# Reading a minibinder's interface with shikimate kinase

The surface this binder covered on shikimate kinase from Actinomycetaceae had a mixed character. A helix rich in leucine and methionine lined one side, a small hydrophobic patch lay on another, and loops and acidic side chains filled out the site.

Target sequence: MNTPLLVLVGVSGAGKTSVGRLLADTLGVDFLEADDIVENTLGAPIAELVIRNAPGLAEARRNAALRVLTSPGAVVTLGASQIEDEQTLRALHDAKAQGTRVVELSVEISELARRQGLNAPRSLALGAPRAQLAMMMKTLRARYLDVADSSVQTGGREPRQIAESIVRECRLTGDS

Starting binder, 71 residues: DSEEEEKKLLKEIAKLAYKVIKANPKSDPEDALDKFVEAIDNDEDITKKAKNLGIDDQTVFKAFLPILFVR

Predicted structure:
Amino acid sequence: MNTPLLVLVGVSGAGKTSVGRLLADTLGVDFLEADDIVENTLGAPIAELVIRNAPGLAEARRNAALRVLTSPGAVVTLGASQIEDEQTLRALHDAKAQGTRVVELSVEISELARRQGLNAPRSLALGAPRAQLAMMMKTLRARYLDVADSSVQTGGREPRQIAESIVRECRLTGDS
Amino acid sequence: DSEEEEKKLLKEIAKLAYKVIKANPKSDPEDALDKFVEAIDNDEDITKKAKNLGIDDQTVFKAFLPILFVR
């Protein structure tokens, strides 16, 4: 097998790094993050590269995703938007066909903050950005659910509890 | 010109947004937005430049969006 054990997807702040590192430690496997590979390859933070419109960023992100998606037995993470790249998505489906499990780490999307912003005159610009962000998060979640074998809510839970539930749900140790 | 200065300011704002996100790795995007707004409000240089150029909150938010979902 030349594909990962597990792929974590989800929005920023959902716990991909902390849960993924604990999973890899628990399972005794490598932990790889696609965006770390990009930053090492290009020598700068990805946000800076995006701001500069750095040449080769899209290709480096694609190559990093393809590299982690062909890393045997590892726990890997994809950046929040990498599933939007068609070649990355195809590689993800190929990995799933070879037994790779995909887990979405999800966060609660606030309905109250959106409602407050829409109704507050002075915070109208802040309300519109919040509502727009909530819609973007819902759109991304739908895409994650199209590829994920399972989804785990992470809000209010310790990363170790989440990691342990993933091991059980995904039967990653082979124990029955 | 003022268009070029706006582009430079928007890049400064995006870099600040990224610093906020990196400093708060457990924040989801909604929490990150709150922290970003606070960081902008407390940055006198960015605030002064934005006022001088007539940059509104929606334009500031657009600078934030590309880096919110990077990782």

The starting binder set its second and fourth helices against the target around Leu133, its first helix against the target's Ala47 and Ile51, and its tail near the target's Asp36 and Glu39. All structures and shifts in binding described here were computed, and none was checked by experiment. Substitutions always refer to the binder, and each mutant was compared with the current lead, initially the starting design.

## Glu30Phe

Glu30, in the second helix, touched the target's Ile109 and Ser110 and hydrogen-bonded to the Ser110 backbone. The mutant was predicted to bind more tightly and became the current lead. Phenylalanine gave up that bond and rested against the target's Leu133 and Ala134, a nonpolar surface that probably suited a ring better than a carboxylate.

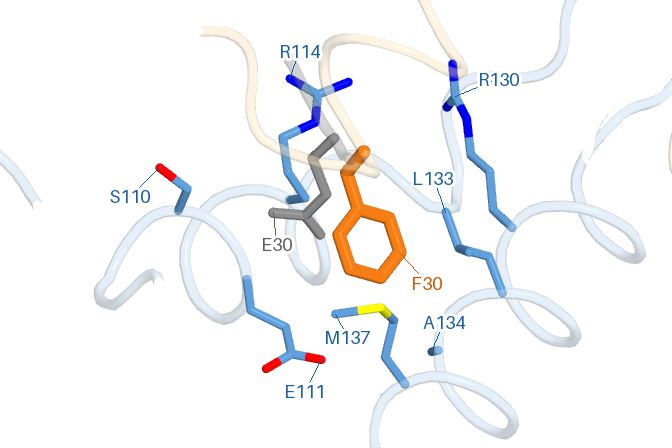
Glu30Phe near the target's Ser110, Leu133 and Ala134, with the old side chain gray, the new one orange and target residues blue. In every panel, a dashed line is a polar contact in that particular model; the text follows the consensus of the predictions, so the two can differ.

## Asp57Glu/Leu65Tyr

In the fourth helix, Asp57 grazed the target's Leu124 and Ala125, while Leu65 lay against its Met136. This mutant ranked higher, and both substitutions were carried forward. Tyr65 kept the Met136 contact, added the target's Gln132 and Leu133, and hydrogen-bonded to its Pro129 backbone. Glu57 remained peripheral in this model, so tyrosine was the likelier contributor, though neither was tested alone.

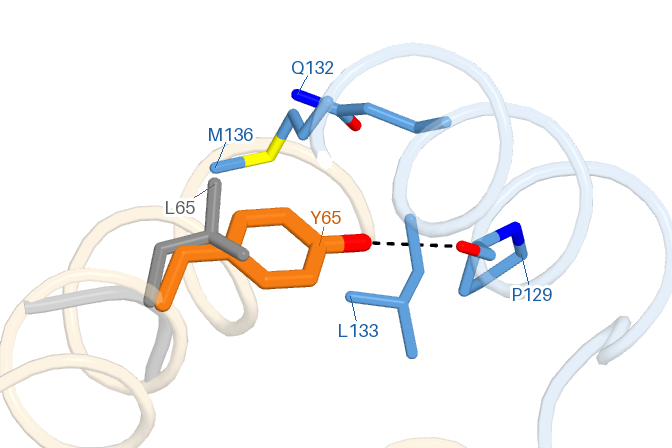
Leu65Tyr beside the target's Pro129, Gln132, Leu133 and Met136.

## Lys11Gln/Ala14Gln/Ala50Ile

Lys11 and Ala14, in the first helix, both touched the target's Ile51, and Lys11 also met its Arg52. Ala50, in the third helix, had no lasting target contact. Predicted binding tightened, making this the current lead. Both glutamines still touched Ile51 and Ile50 stayed off the interface, so the contacts offered little explanation. Removing a positive charge near Arg52 may have helped.

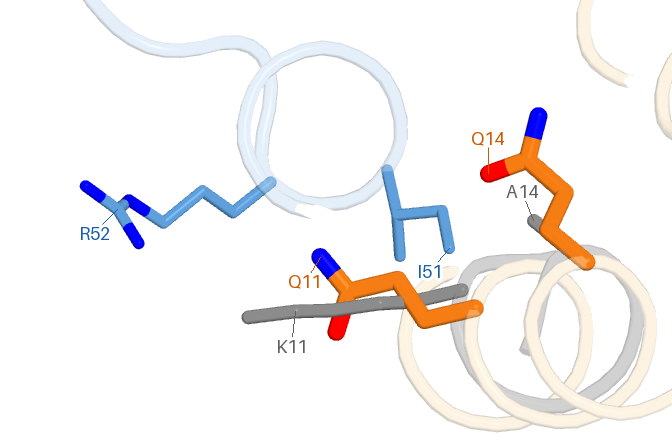
Lys11Gln and Ala14Gln next to the target's Ile51 and Arg52.

## Phe30His/Asp41Ser/Val60Leu

In the current lead, Phe30 touched the target's Ile109, Arg130, Leu133, Ala134 and Met137. Asp41, also in the second helix, hydrogen-bonded to the target's Ser123, and Val60, in the fourth, brushed its Leu124. The mutant ranked far lower. His30 lost Ile109 and Arg130, Ser41 no longer held the target, and Leu60 only skimmed its Leu126. Reduced nonpolar coverage and the missing hydrogen bonds may both have mattered.

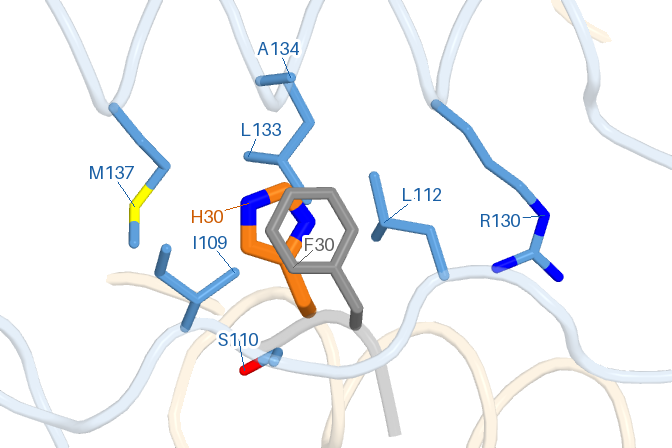
Phe30His among the target's Ile109, Arg130, Leu133 and Met137.

## Val70Ser

Val70, in the tail, sat against the target's Ile46, Ala47 and Val50, with its backbone bonded to the target's Arg61. The ranking was essentially unchanged, and the current lead stayed. Serine kept only Ala47 and the backbone bond, suggesting that valine's extra packing was dispensable or was offset by new contacts elsewhere.

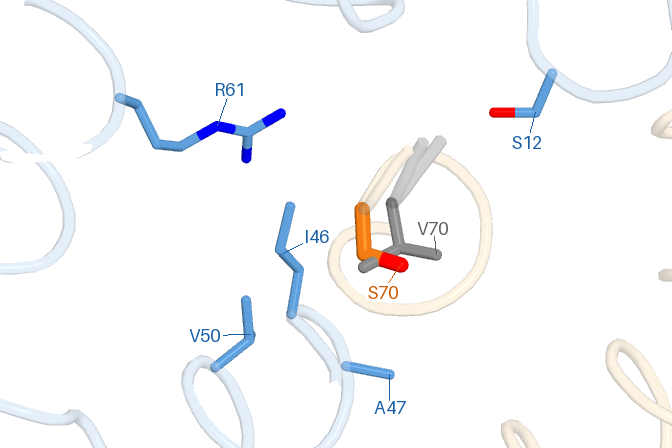
Val70Ser near the target's Ile46, Ala47, Val50 and Arg61.

## Tyr18His/Pro29Ser/Phe69Arg

Tyr18, in the first helix, touched the target's Ala47, and Pro29, in the second, met its Leu133 and Met137. Phe69, ending the fourth helix, nestled among the target's Val11, Leu133, Met136, Met137 and Leu140. The mutant was predicted to bind much more weakly, and the binder moved on the target. His18 added Ile51, Ser29 made only faint contact, and Arg69 turned to the target's Ser81 and Glu84. Its salt bridge to Glu84 probably could not repay the vacated hydrophobic pocket, although the other substitutions may have shared the blame.

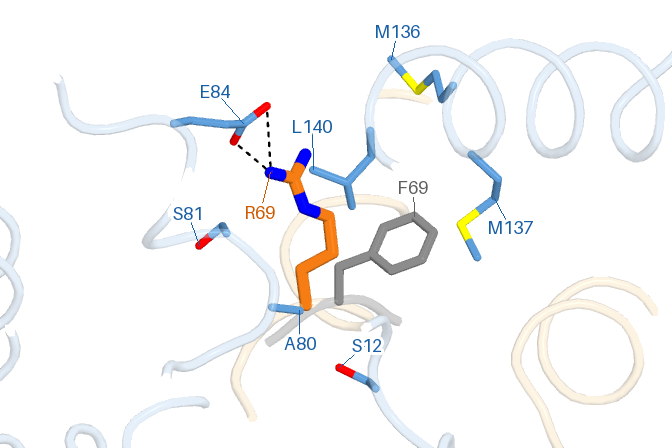
Phe69Arg with the target's Ser81, Glu84, Met136, Met137 and Leu140.

## Gln14Gly/Tyr18Leu

Gln14 and Tyr18 rested on the target's Ile51 and Ala47, respectively. This pair ranked about level with the current lead and was not kept. Gly14 nearly lost touch with Ile51, while Leu18 reached both residues. Either the patch was undemanding or the substitutions offset each other.

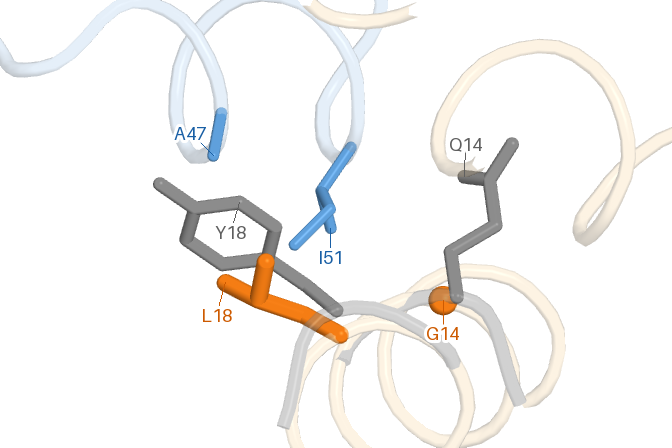
Gln14Gly and Tyr18Leu facing the target's Ala47 and Ile51.

## Val60Leu/Arg71Lys

Val60 lay at the fringe, by the target's Leu124. The terminal Arg71 formed salt bridges with the target's Glu33, Asp36 and Glu39, and its backbone bonded to the target's Ser12, Lys16 and Ala80. The mutant ranked lower. Leu60 had no stable contact, and Lys71 kept the backbone bonds but lost the salt bridges. Positive charge alone seemed insufficient, perhaps because arginine's broad guanidinium group can engage several carboxylates at once.

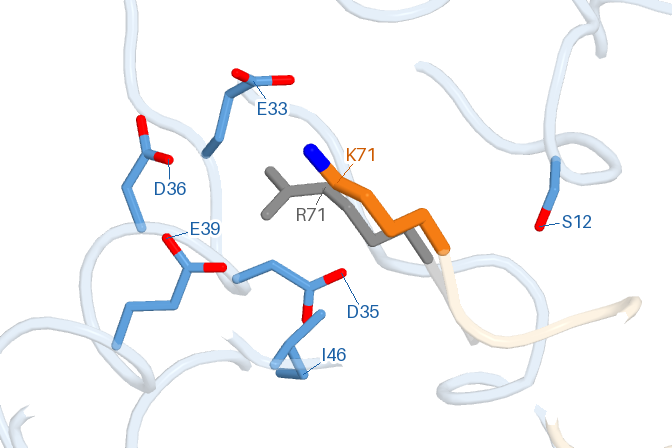
Arg71Lys near the target's Glu33, Asp36, Glu39 and Ile46.

## Phe69Leu

Phe69 filled the pocket bounded by the target's Val11, Leu133, Met136, Met137 and Leu140. With leucine there, predicted binding weakened. The smaller side chain retained only Leu140 and picked up the target's Ala80, implying that the pocket needed size and shape as well as hydrophobicity.

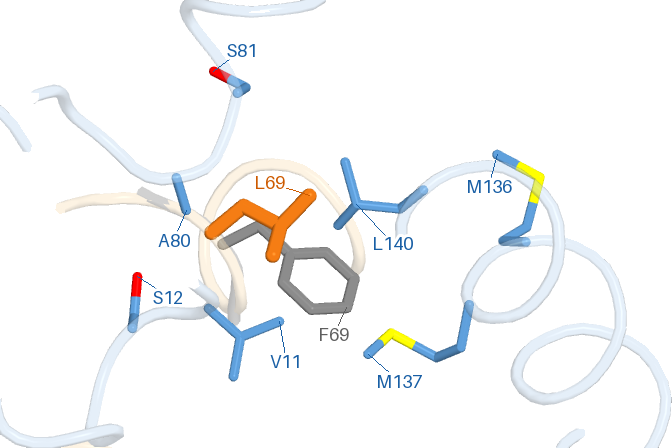
Phe69Leu among the target's Val11, Ala80, Met136, Met137 and Leu140.

## Phe69Trp/Arg71Met

Phe69 occupied that same pocket, and Arg71 engaged the target's acidic cluster. The combination ranked below the current lead. Trp69 kept the target's methionines and Leu140 but lost Val11 and Leu133, while neutral Met71 made no salt bridges. The bulkier ring may have fitted poorly, but the lost charge could also explain the result.

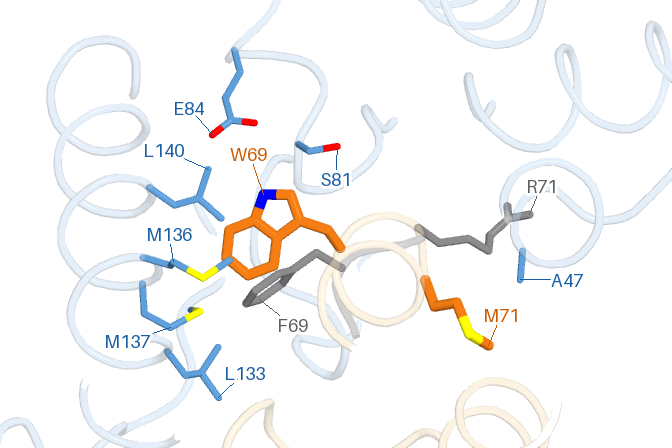
Phe69Trp and Arg71Met with the target's Ala47, Ser81, Met136, Met137 and Leu140.

## Phe30Ser/Val60Met

Phe30 covered the target's surface from Ile109 to Met137, whereas Val60 only brushed its Leu124. Weaker binding was predicted for this mutant. Met60 was just as marginal as valine, and Ser30 exchanged all the ring's packing for a hydrogen bond to the target's Arg130. As with glutamate and histidine, a polar side chain seemed a poorer match here.

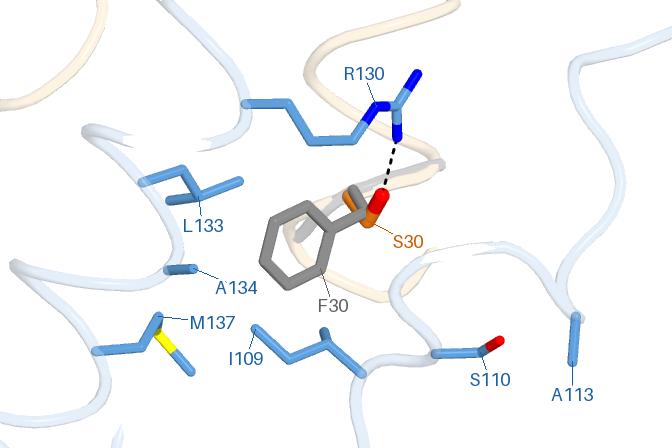
Phe30Ser near the target's Ile109, Arg130, Leu133 and Met137.

## Glu57Ala/Tyr65Trp/Arg71Leu

In the current lead, Glu57 touched the target's Leu124 and hydrogen-bonded to its Ala125 backbone. Tyr65 bonded to the target's Pro129 backbone, and Arg71 held the acidic cluster. The ranking fell sharply, and the binder settled in a different position. Ala57 met the target's Leu126, Trp65 slid toward its Met137 and Leu140, and Leu71 made only glancing contacts. Each had lost polar interactions that plausibly kept the binder aligned.

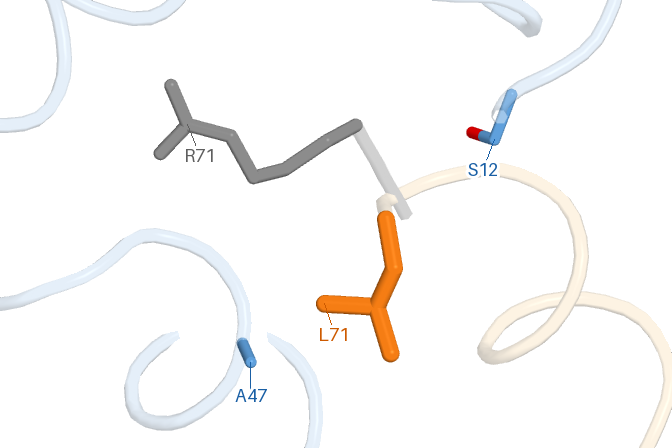
Arg71Leu by the target's Ser12 and Ala47, with the old binder overlaid on the new pose.

## Gln58Pro

Gln58, in the fourth helix, had no persistent contact with the target. Predicted binding was about the same, so the current lead remained. Proline also stayed clear of the target. It often disrupts helices, but may have been tolerated because it sat near this helix's beginning.

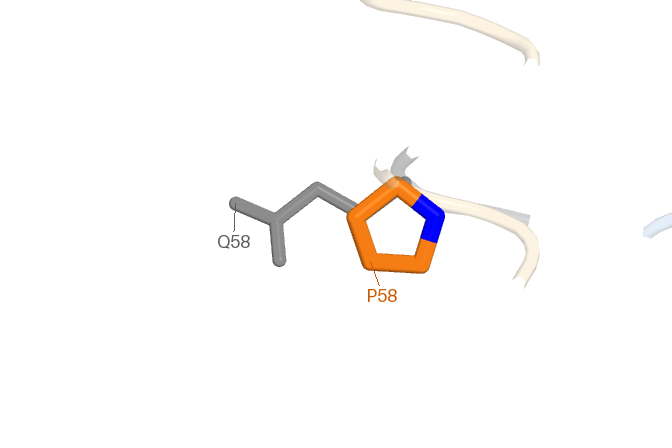
Gln58Pro, with no target residue close enough to draw.

## Glu57Gln/Ile67His

Glu57 held the target's loop at Leu124 and Ala125, and Ile67, in the fourth helix, lay against the target's Ile51. The mutant ranked much lower. Gln57 bonded to the Leu124 backbone instead, and His67 touched the target's Val50 and Ile51. The new contacts alone did not explain the drop. A polar ring on a nonpolar patch may have been costly, as may the loss of the binder's Tyr65 hydrogen bond.

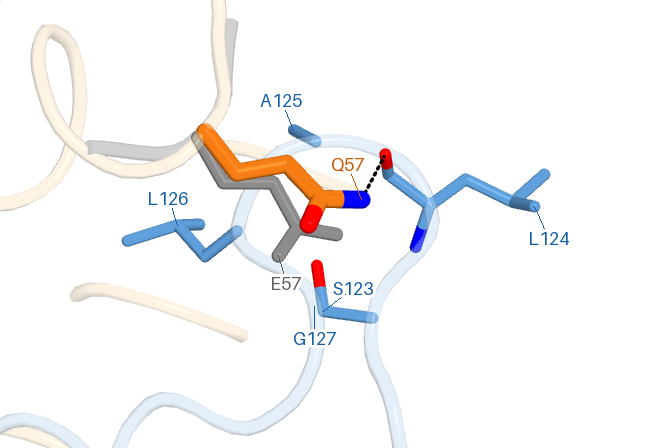
Glu57Gln along the target's Ser123 to Gly127, with the old binder overlaid on the new pose.

## Phe61Met/Arg71Phe

Phe61, in the fourth helix, touched the target's Leu124 and Pro129, while Arg71 tied down the tail through salt bridges and backbone bonds. The mutant was predicted to bind more weakly, with the binder displaced. Met61 reached the target's Pro129, Gln132, Leu133 and Met136, but Phe71 merely skimmed its Ser12 and Gly13. The loosened tail was the likelier cause.

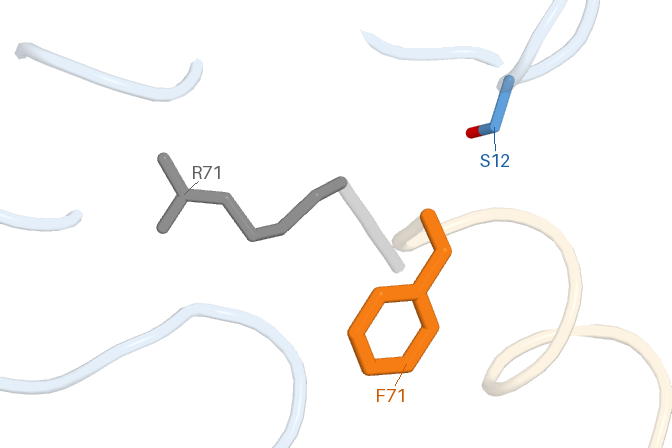
Arg71Phe by the target's Ser12, with the old binder overlaid on the new pose.

## Glu57Asp/Arg71Leu

Glu57 contacted the target's Leu124 and Ala125, and Arg71 paired with its Glu33, Asp36 and Glu39. This mutant ranked lower. Asp57 preserved glutamate's interactions, whereas Leu71 lost the salt bridges and backbone bonds, and the neighboring Val70 lost its bond to the target's Arg61. That again pointed to the tail.

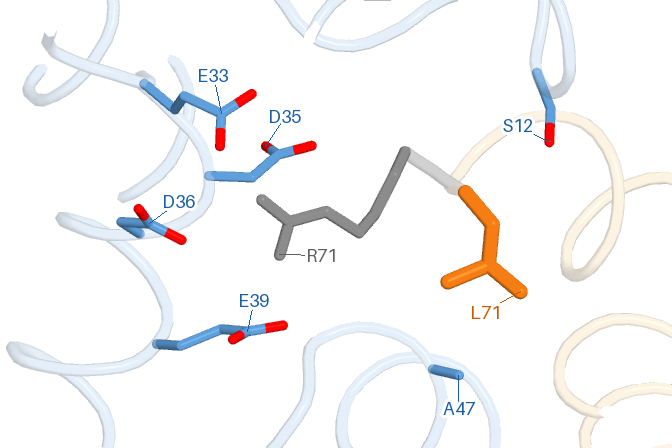
Arg71Leu near the target's Ser12, Glu33, Asp36, Glu39 and Ala47.

## What this target wants from a binder

The best design was Lys11Gln/Ala14Gln/Glu30Phe/Ala50Ile/Asp57Glu/Leu65Tyr. It ranked far higher than the start, and its interface was modelled with confidence.

Final sequence: DSEEEEKKLLQEIQKLAYKVIKANPKSDPFDALDKFVEAIDNDEDITKKIKNLGIDEQTVFKAFYPILFVR

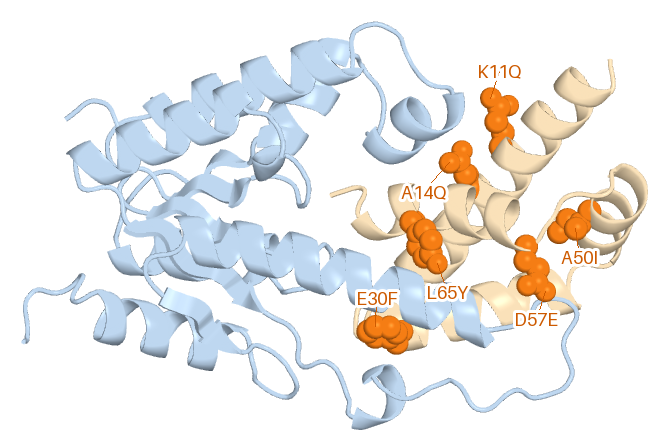
The final complex, with the target pale blue, the binder pale orange and the side chains that differ from the start as orange spheres.

The predictions favored aromatic side chains against the target's helix around Leu133 and Met137. Phenylalanine at binder positions 30 and 69 had the clearest support, each from a single substitution. Tyrosine at 65 appeared useful for combining packing with a hydrogen bond.

Around that core, they favored arginine at binder position 71 for the acidic cluster, acidic residues at 41 and 57 for the target's Ser123 to Ala125 loop, and isoleucine at 67 for its Ile51. These preferences came from combined substitutions and were less certain. Binder positions 58 and 70, and 14 and 18 together, tolerated the changes tried.

The predictions argued against polar residues at binder position 30, a smaller or charged side chain at 69, and replacing Arg71, even with lysine.